Researcher: This site on a DUF58 domain-containing protein from Actinomycetes offers an exposed strand edge, with backbone groups to satisfy and greasy side chains set among charged ones. How does a binder cover the nonpolar surface while accommodating the charges?

The target is MGLPERMTVRELIRLRVREEVDRHNARPGSRFHGLVRPDGAERQPNGYRLREPRRLDWERQAEIAERASAADGFFVLAGDRQAEELDEVVDLTTDPDLVFIRLVALAGG

The starting 82-residue minibinder is SLARRILLLIPLLLGYIPKNPRKNLEKVKEIIERAIKALEELAKRDPAIRRLVGDKLSDYVERVEVDPDASTIDVVIKLPRQ

The predicted pose of the binder on its target:
Amino acid sequence: MGLPERMTVRELIRLRVREEVDRHNARPGSRFHGLVRPDGAERQPNGYRLREPRRLDWERQAEIAERASAADGFFVLAGDRQAEELDEVVDLTTDPDLVFIRLVALAGG
Amino acid sequence: SLARRILLLIPLLLGYIPKNPRKNLEKVKEIIERAIKALEELAKRDPAIRRLVGDKLSDYVERVEVDPDASTIDVVIKLPRQ
Repeated sequence: MGLPERMTVRELIRLRVREEVDRHNARPGSRFHGLVRPDGAERQPNGYRLREPRRLDWERQAEIAERASAADGFFVLAGDRQAEELDEVVDLTTDPDLVFIRLVALAGG
Repeated sequence: SLARRILLLIPLLLGYIPKNPRKNLEKVKEIIERAIKALEELAKRDPAIRRLVGDKLSDYVERVEVDPDASTIDVVIKLPRQ
């Protein structure tokens, strides 16, 4: 069984992104349901639209997500506290709930 | 950015995020909405805060949406018209 007892916020974000991309790549279509916008995609009410169906690179998506987090495009609530830094350590032995709060612009950026 | 200003001030204004926020997503939504309103009131009294967030912050927030399946809360912001 896979998860360590402690992970940084960066590692948690990367894990979430990898799961999203792996799910997408299992049936690659033009819609991506994930935390951040892939390169060249357009934001939609329920995800992102790629210009054509394609696989995504999870490491590239993770890089985009880490930059978005550092630029306050979203944050992470872990249990009853807001994570403030990517290198902050989260204790997973308490089975904390993780919630992502995103800022979504209606008229583009 | 406006996003950073809003989100960095939420914990300071509320002093509390509920335990188990995934179970309480609607409550977290309400806390975010209250924090936005509190920031707007602070901006009326404090010129430094007003400079950061303006005086009608609630006019920029269109809605707050909850997606329990994705464990996300979206603060939907309409950008000012040019």

Modeller: Its second strand pairs with the target's strand from Phe100 to Leu106. Its first helix lies against target Phe75 and Leu103, while a loop and the second helix cover target Leu77, Val99 and Ile101. All structures and changes in binding here are computed predictions, with no measurement to confirm them. Each variant carries substitutions in the binder and is compared with the reference, the best design so far.

Researcher: What do Pro11Leu and Ala70Leu do?

Modeller: Predicted stability stays about the same. Leu11 touches target Gln82, as proline does. In the loop before the pairing strand, Leu70 keeps the backbone hydrogen bond to target Arg16 and also reaches His33 and Gly34. Binder Asp67 gains a hydrogen bond to that histidine, but the added contacts bring no net benefit.

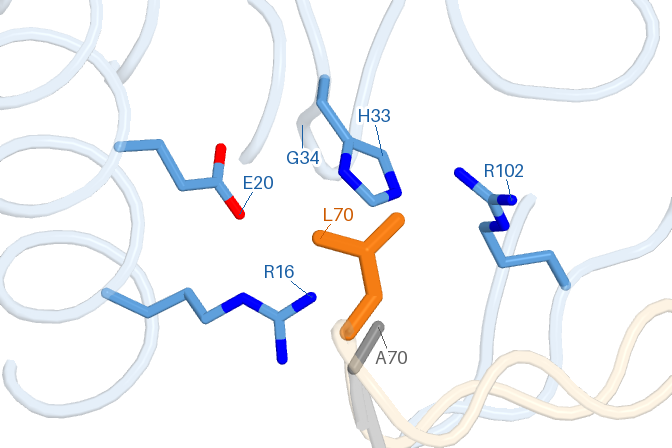
Ala70Leu near target Arg16, His33 and Gly34, with the old side chain gray, the new one orange and target residues blue. These views use one predicted model apiece and draw its polar contacts as dashes; the text goes by what most predictions agree on, which may be fewer bonds.

Researcher: How about Leu7Phe with Val76Leu?

Modeller: The complex is predicted to be about as stable as before. On the first helix, Phe7 adds target Ile101 to the leucine's partners, Phe75 and Leu103. On the strand, Leu76 touches target Val104 as well as Leu106. These nonpolar patches seem to accept larger groups without rewarding them.

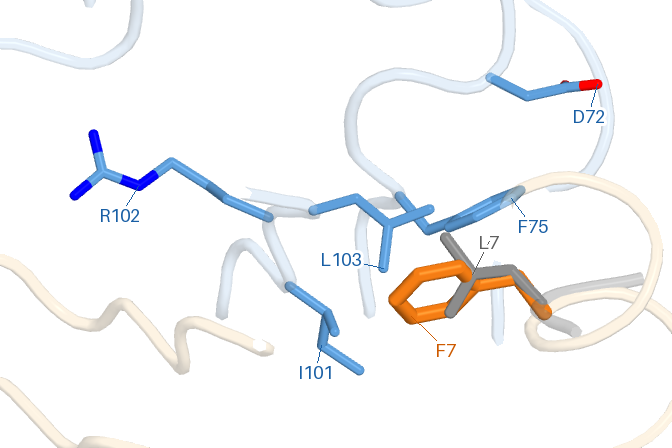
Leu7Phe beside target Phe75, Ile101 and Leu103.

Researcher: And Ile17Leu with Asn20Asp, in the loop after the first helix?

Modeller: This pair is predicted to destabilize the complex, and its bound arrangement is uncertain. In the reference, Ile17 rests on target Leu77 and Asp80, and Asn20 grazes target Asp97. Altered branching could spoil the fit, or the new carboxylate could repel Asp97.

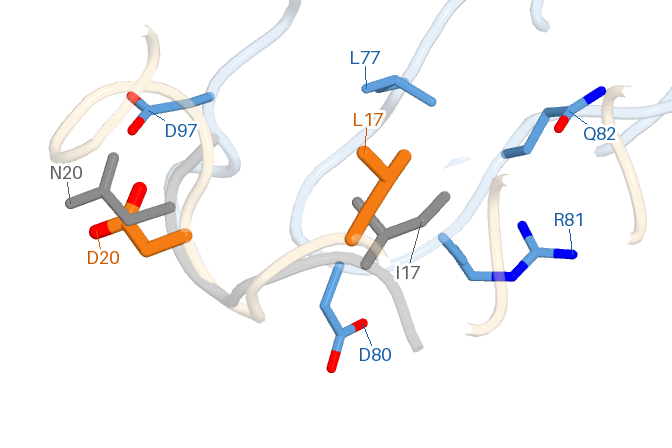
Ile17Leu and Asn20Asp laid onto the reference pose, near target Leu77, Asp80 and Asp97.

Researcher: What happens with Pro21Gln and Ile32Val?

Modeller: They are predicted to destabilize the complex, leaving no dependable structure. Loop residue Pro21 nestles among target Leu77, Gly79, Asp97 and Val99, while Ile32 on the second helix meets target Ile101. Glutamine is more flexible and polar, and valine is shorter, so both may weaken nonpolar packing.

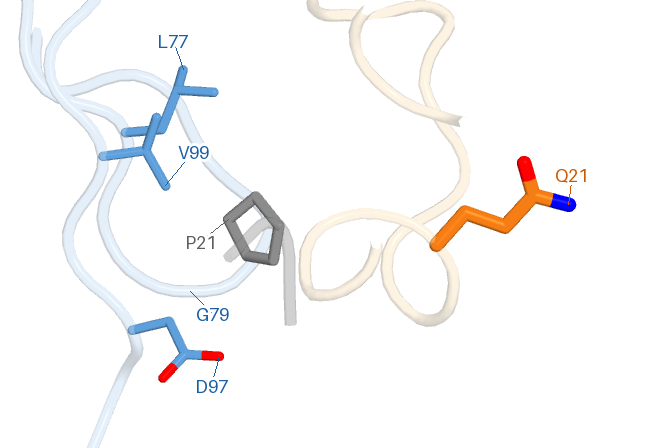
Pro21Gln overlaid on the reference pose, among target Leu77, Gly79, Asp97 and Val99.

Researcher: What about Ile73Tyr and Lys78Leu on the pairing strand?

Modeller: A large destabilization is predicted, with the binder's placement unresolved. Ile73 lies against target Val99 and makes backbone hydrogen bonds with Phe100 and Arg102, whereas Lys78 only brushes target Leu106. A bulky tyrosine might pry the strands apart, though its effect is not isolated.

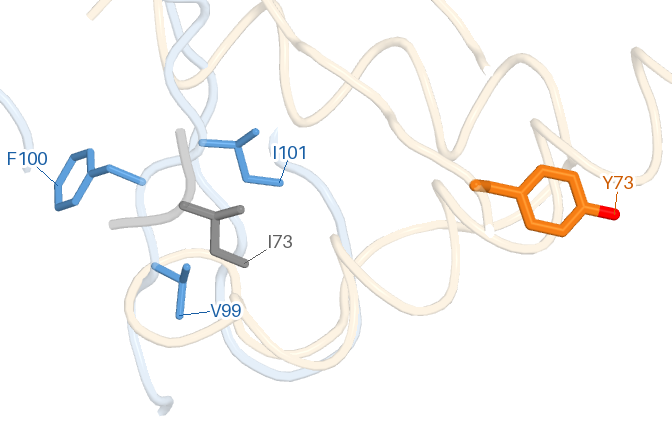
Ile73Tyr placed on the reference pose, beside target Val99, Phe100 and Ile101.

Researcher: How does Leu7Tyr with Val75Gln fare?

Modeller: It is predicted to destabilize the complex severely, and no reliable pose emerges. Both original side chains touch target Leu103, and the backbone of Val75 pairs with target Arg102 and Val104. Since phenylalanine is tolerated at position 7, ring size alone seems an unlikely cause. Burying a hydroxyl or an amide is more plausible.

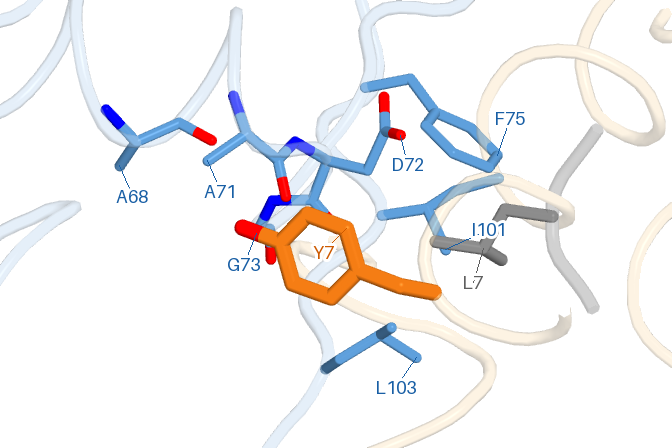
Leu7Tyr superimposed on the reference pose, near target Asp72, Phe75 and Leu103.

Researcher: Suppose we combine Asp74Val and Leu79Arg.

Modeller: The prediction is a less stable complex of uncertain geometry. Strand residue Asp74 forms a salt bridge with target Arg102, which valine cannot do. Just beyond the strand, Leu79 touches target Ala105, a nonpolar neighbour that may suit arginine poorly.

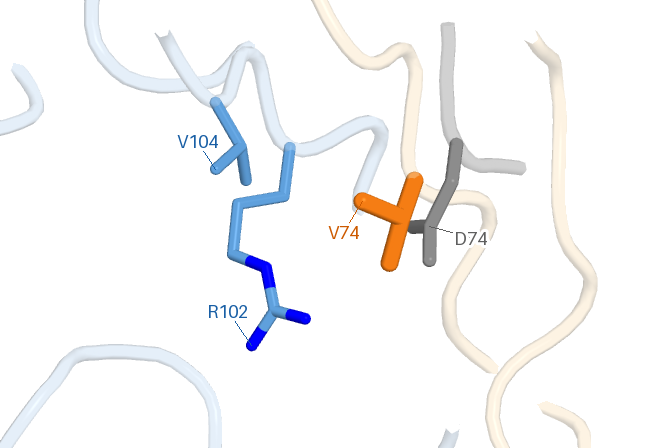
Asp74Val beside target Arg102 and Val104.

Researcher: What follows from Leu7Glu and Ala70Met?

Modeller: Predicted stability is essentially unchanged. Glu7 keeps target Phe75, loses Leu103 and comes close to the like-charged Asp72. Met70 reaches target His33 and Gly34, as leucine does. Either the effects offset each other or position 7 is fairly permissive.

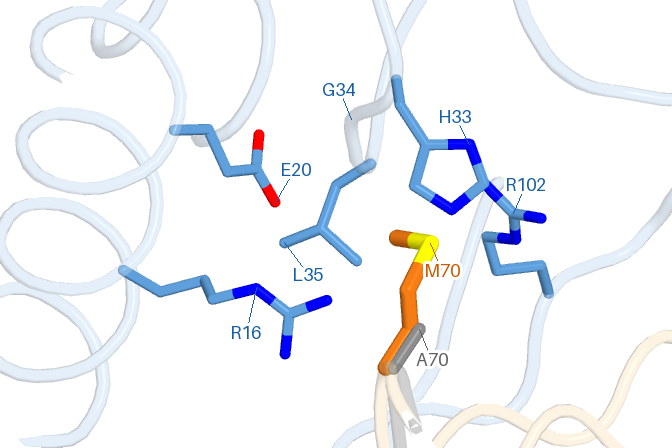
Ala70Met near target Arg16, His33 and Gly34.

Researcher: And Lys19Phe with Thr72Ile?

Modeller: These are predicted to leave the complex about equally stable. Loop residue Phe19 settles against target Asp80, which lysine only skims. Strand residue Ile72 rests on target Leu35 and Arg102, where threonine makes only glancing contacts. Added grease beside charged groups apparently earns little.

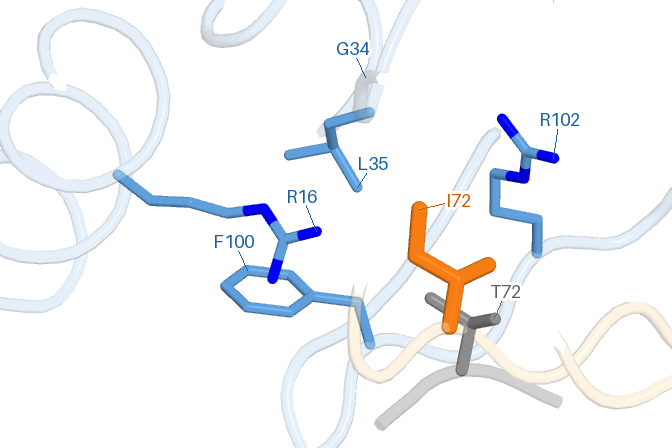
Thr72Ile near target Leu35, Phe100 and Arg102.

Researcher: What about Leu7Val, Arg22Lys, Ile32Leu and Val75Met together?

Modeller: The set is predicted to destabilize the complex, with no clear binding arrangement. The original residues touch target Phe75 and Leu103 from position 7, Asp97 from 22, Ile101 from 32 and Leu103 from 75. Each substitution preserves chemical class, which suggests that shape matters too.

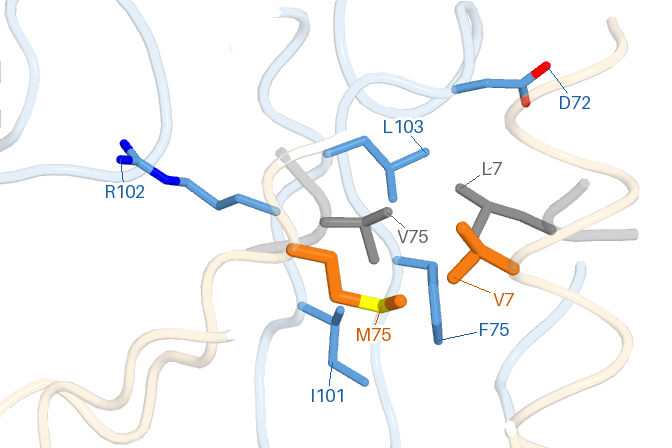
Val75Met and Leu7Val near target Phe75, Ile101 and Leu103.

Researcher: How do Glu62Asp and Ile77Lys compare with the reference?

Modeller: Destabilization is predicted, and the new contacts cannot be trusted. In the reference, Glu62 on the first strand touches target Leu106. Ile77 covers target Leu103 while its backbone pairs with Val104 and Leu106. Lysine would bring charge to that greasy surface, and the shorter aspartate may lose its contact.

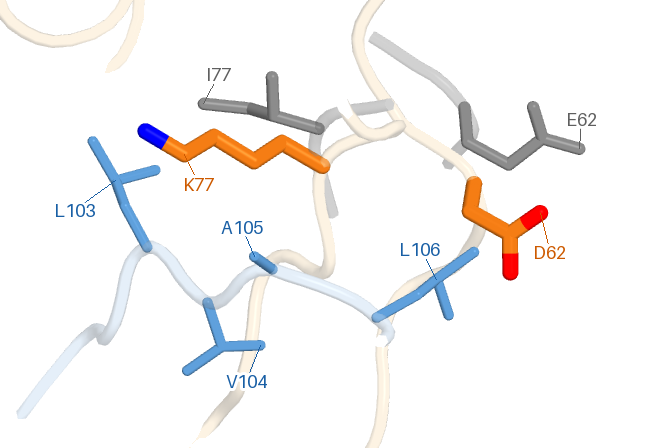
Ile77Lys and Glu62Asp along target Leu103 to Leu106.

Researcher: What do Leu8Arg, Pro11Leu, Leu57Pro and Val75Ile give?

Modeller: They are predicted to stabilize the complex, and this variant becomes the reference. Leu8 scarcely reaches target Phe75, but Arg8 forms a salt bridge with target Asp72. Leu11 now touches target Phe75 as well as Gln82. Ile75 keeps the strand pairing and extends from target Leu103 to Ile101, while position 57 stays off the interface. Charge matching and fuller packing could both contribute.

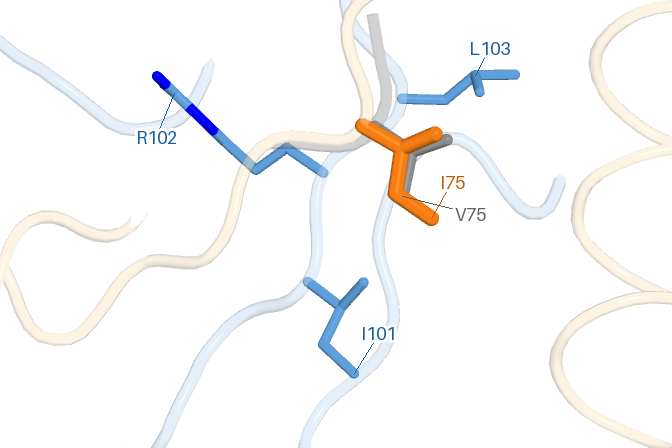
Val75Ile against target Ile101, Arg102 and Leu103.

Researcher: From there, what about Leu25Gln, Val28Thr, Thr72Ala and Asp74His?

Modeller: These are predicted to destabilize the complex greatly, leaving its structure in doubt. On the second helix, Leu25 covers target Val99 and Val28 grazes target Leu77, and both become polar. On the strand, alanine trims a marginal contact, and histidine removes the carboxylate that pairs with target Arg102. The costs cannot be separated.

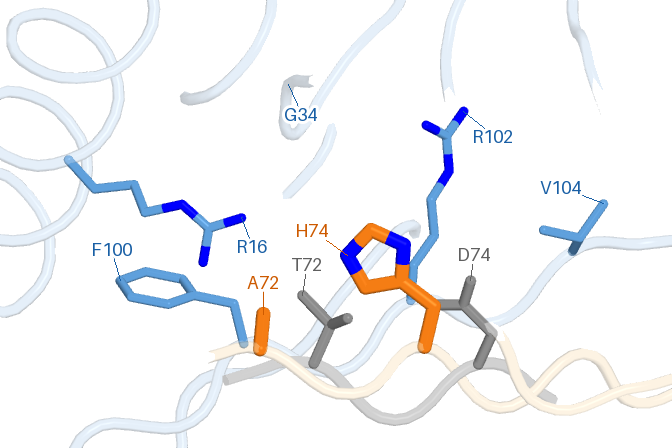
Asp74His and Thr72Ala near target Phe100, Arg102 and Val104.

Researcher: And Arg22Glu, Leu25Arg, Glu62Ala and Ala70Trp?

Modeller: A much less stable complex is predicted, without a convincing pose. Arg22 lies against target Asp97, so glutamate could be repelled. Arg25 would put charge where leucine covers target Val99. Alanine may forfeit the contact of Glu62 with target Leu106, and tryptophan may be too bulky near target Arg16.

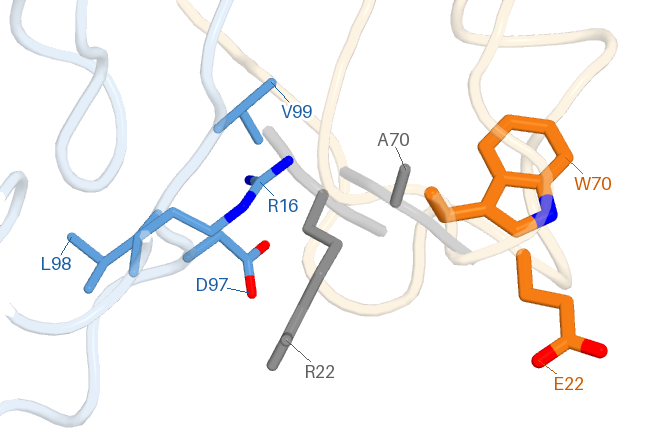
Ala70Trp and Arg22Glu near target Arg16, Asp97 and Val99.

Researcher: What is the effect of Leu11Ile with Leu79His?

Modeller: No appreciable change in stability is predicted. Ile11 retains target Gln82 but loses Phe75, and His79 gives up the leucine's contact with target Ala105. Those contacts appear dispensable in this setting.

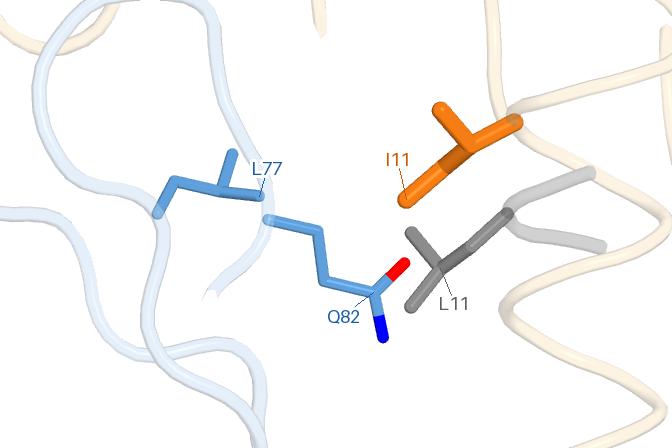
Leu11Ile near target Leu77 and Gln82, with the reference binder laid onto the new pose.

Researcher: How about Leu11His, Lys19Asn, Ile73Asp and Lys78Ser?

Modeller: The combination is predicted to destabilize the complex sharply, and the binder cannot be placed reliably. The lysines make little or no contact, but Leu11 lies on target Phe75 and Gln82, and Ile73 on target Val99. Aspartate is a likely culprit, since it brings charge into nonpolar packing and favors strands less than isoleucine does.

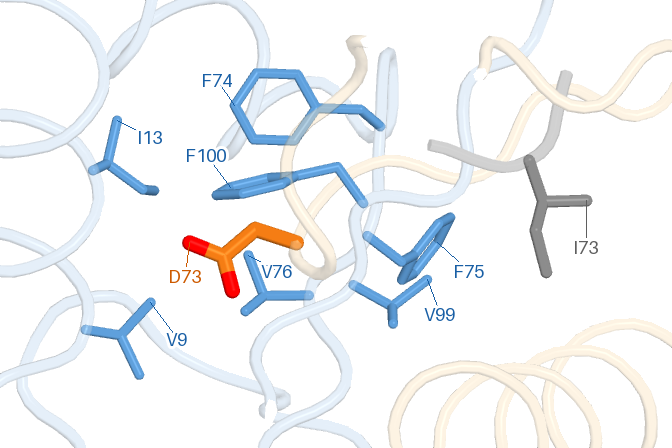
Ile73Asp set onto the reference pose, near target Phe75, Val99 and Phe100.

Researcher: What do Arg4Ser and Ala70Leu do?

Modeller: Together they are predicted to stabilize the complex, giving a new reference. Ser4 drops the arginine's contacts with target Ala71 and Asp72, while Leu70 again adds target His33 and Gly34. The first helix's contacts shift: Ile10 gains target Phe75 and Leu103 as Leu7 loses Leu103, and Leu14 replaces Leu11 at target Gln82. Ala70Leu also appears in a neutral variant, so the benefit may depend on Ser4 or the substitutions already carried forward.

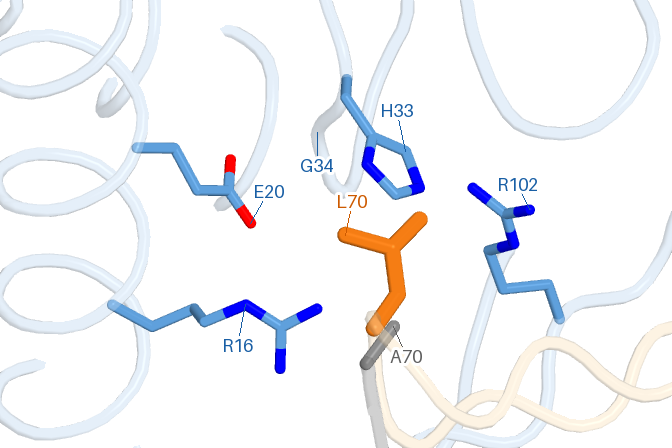
Ala70Leu beside target Arg16, Glu20, His33 and Gly34.

Researcher: And Asn24Tyr with Ser71Trp?

Modeller: This variant is predicted to stabilize the complex greatly and becomes the reference. Loop position 24 has no steady target contact before or after, and Trp71 simply keeps the serine's backbone pairing with target Phe100. On the first helix, Ser4 and Arg8 engage target Asp72 and Leu7 regains Leu103, while Ile10 and Leu14 lose their new contacts. The aromatics might brace the binder's own fold, but the contacts do not explain so large a gain.

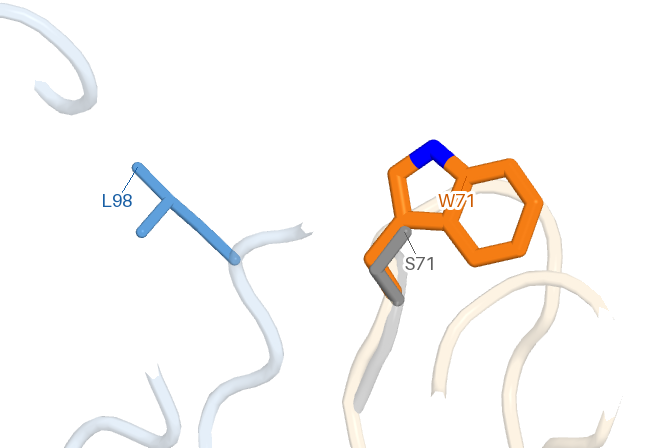
Ser71Trp near target Leu98.

Researcher: What happens with Asp69Glu and Val76Ile?

Modeller: They are predicted to destabilize the complex strongly. Loop residue Glu69 hydrogen-bonds to target His33, which aspartate hardly reaches, and Ile76 adds target Val104 to Leu106. Meanwhile the first helix reverts to its previous contacts, losing those of Ser4 and Arg8 with target Asp72 and of Leu7 with Leu103. That may outweigh the local gains, though the link to these substitutions is unclear.

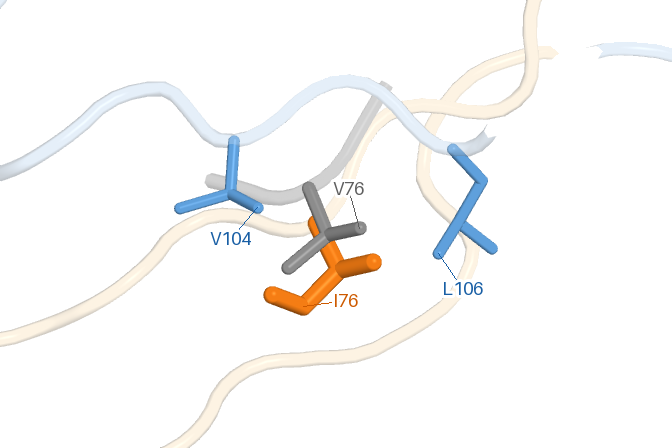
Val76Ile against target Val104 and Leu106.

Researcher: Which design comes out best overall?

Modeller: The one carrying Arg4Ser, Leu8Arg, Pro11Leu, Asn24Tyr, Leu57Pro, Ala70Leu, Ser71Trp and Val75Ile. It is predicted to form a far more stable complex than the starting design, with a confidently modelled interface.

Its sequence is SLASRILRLILLLLGYIPKNPRKYLEKVKEIIERAIKALEELAKRDPAIRRLVGDKPSDYVERVEVDPDLWTIDIVIKLPRQ

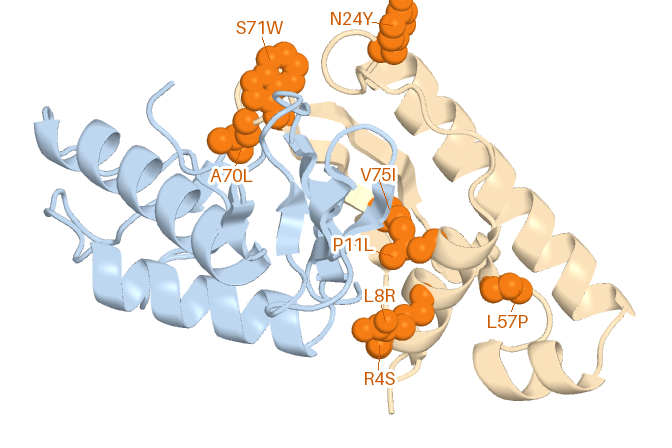
The whole final complex, with the target pale blue, the binder pale orange and side chains that differ from the start as orange spheres.

Researcher: So what does this target want from a binder?

Modeller: The predictions favor a strand whose positions 71, 73, 75 and 77 pair with the target's backbone from Phe100 to Leu106. Isoleucines at 73, 75 and 77 cover target Val99, Ile101 and Leu103, supported by nonpolar Leu7, Ile17, Pro21, Leu25 and Ile32. Around them, complementary charges are favored: binder Asp74 against target Arg102, and binder Arg8 against target Asp72. Ser4 with Leu70, and Tyr24 with Trp71, are supported only as pairs.

The predictions disfavor variants that put polar or charged groups at binder positions 21, 25, 73, 75 or 77, a bulky ring at 73, or acids at 20 or 22 near target Asp97, although each of these comes with other substitutions. Extra contact alone is a poor guide, since several variants touch more of the target with no predicted gain in stability.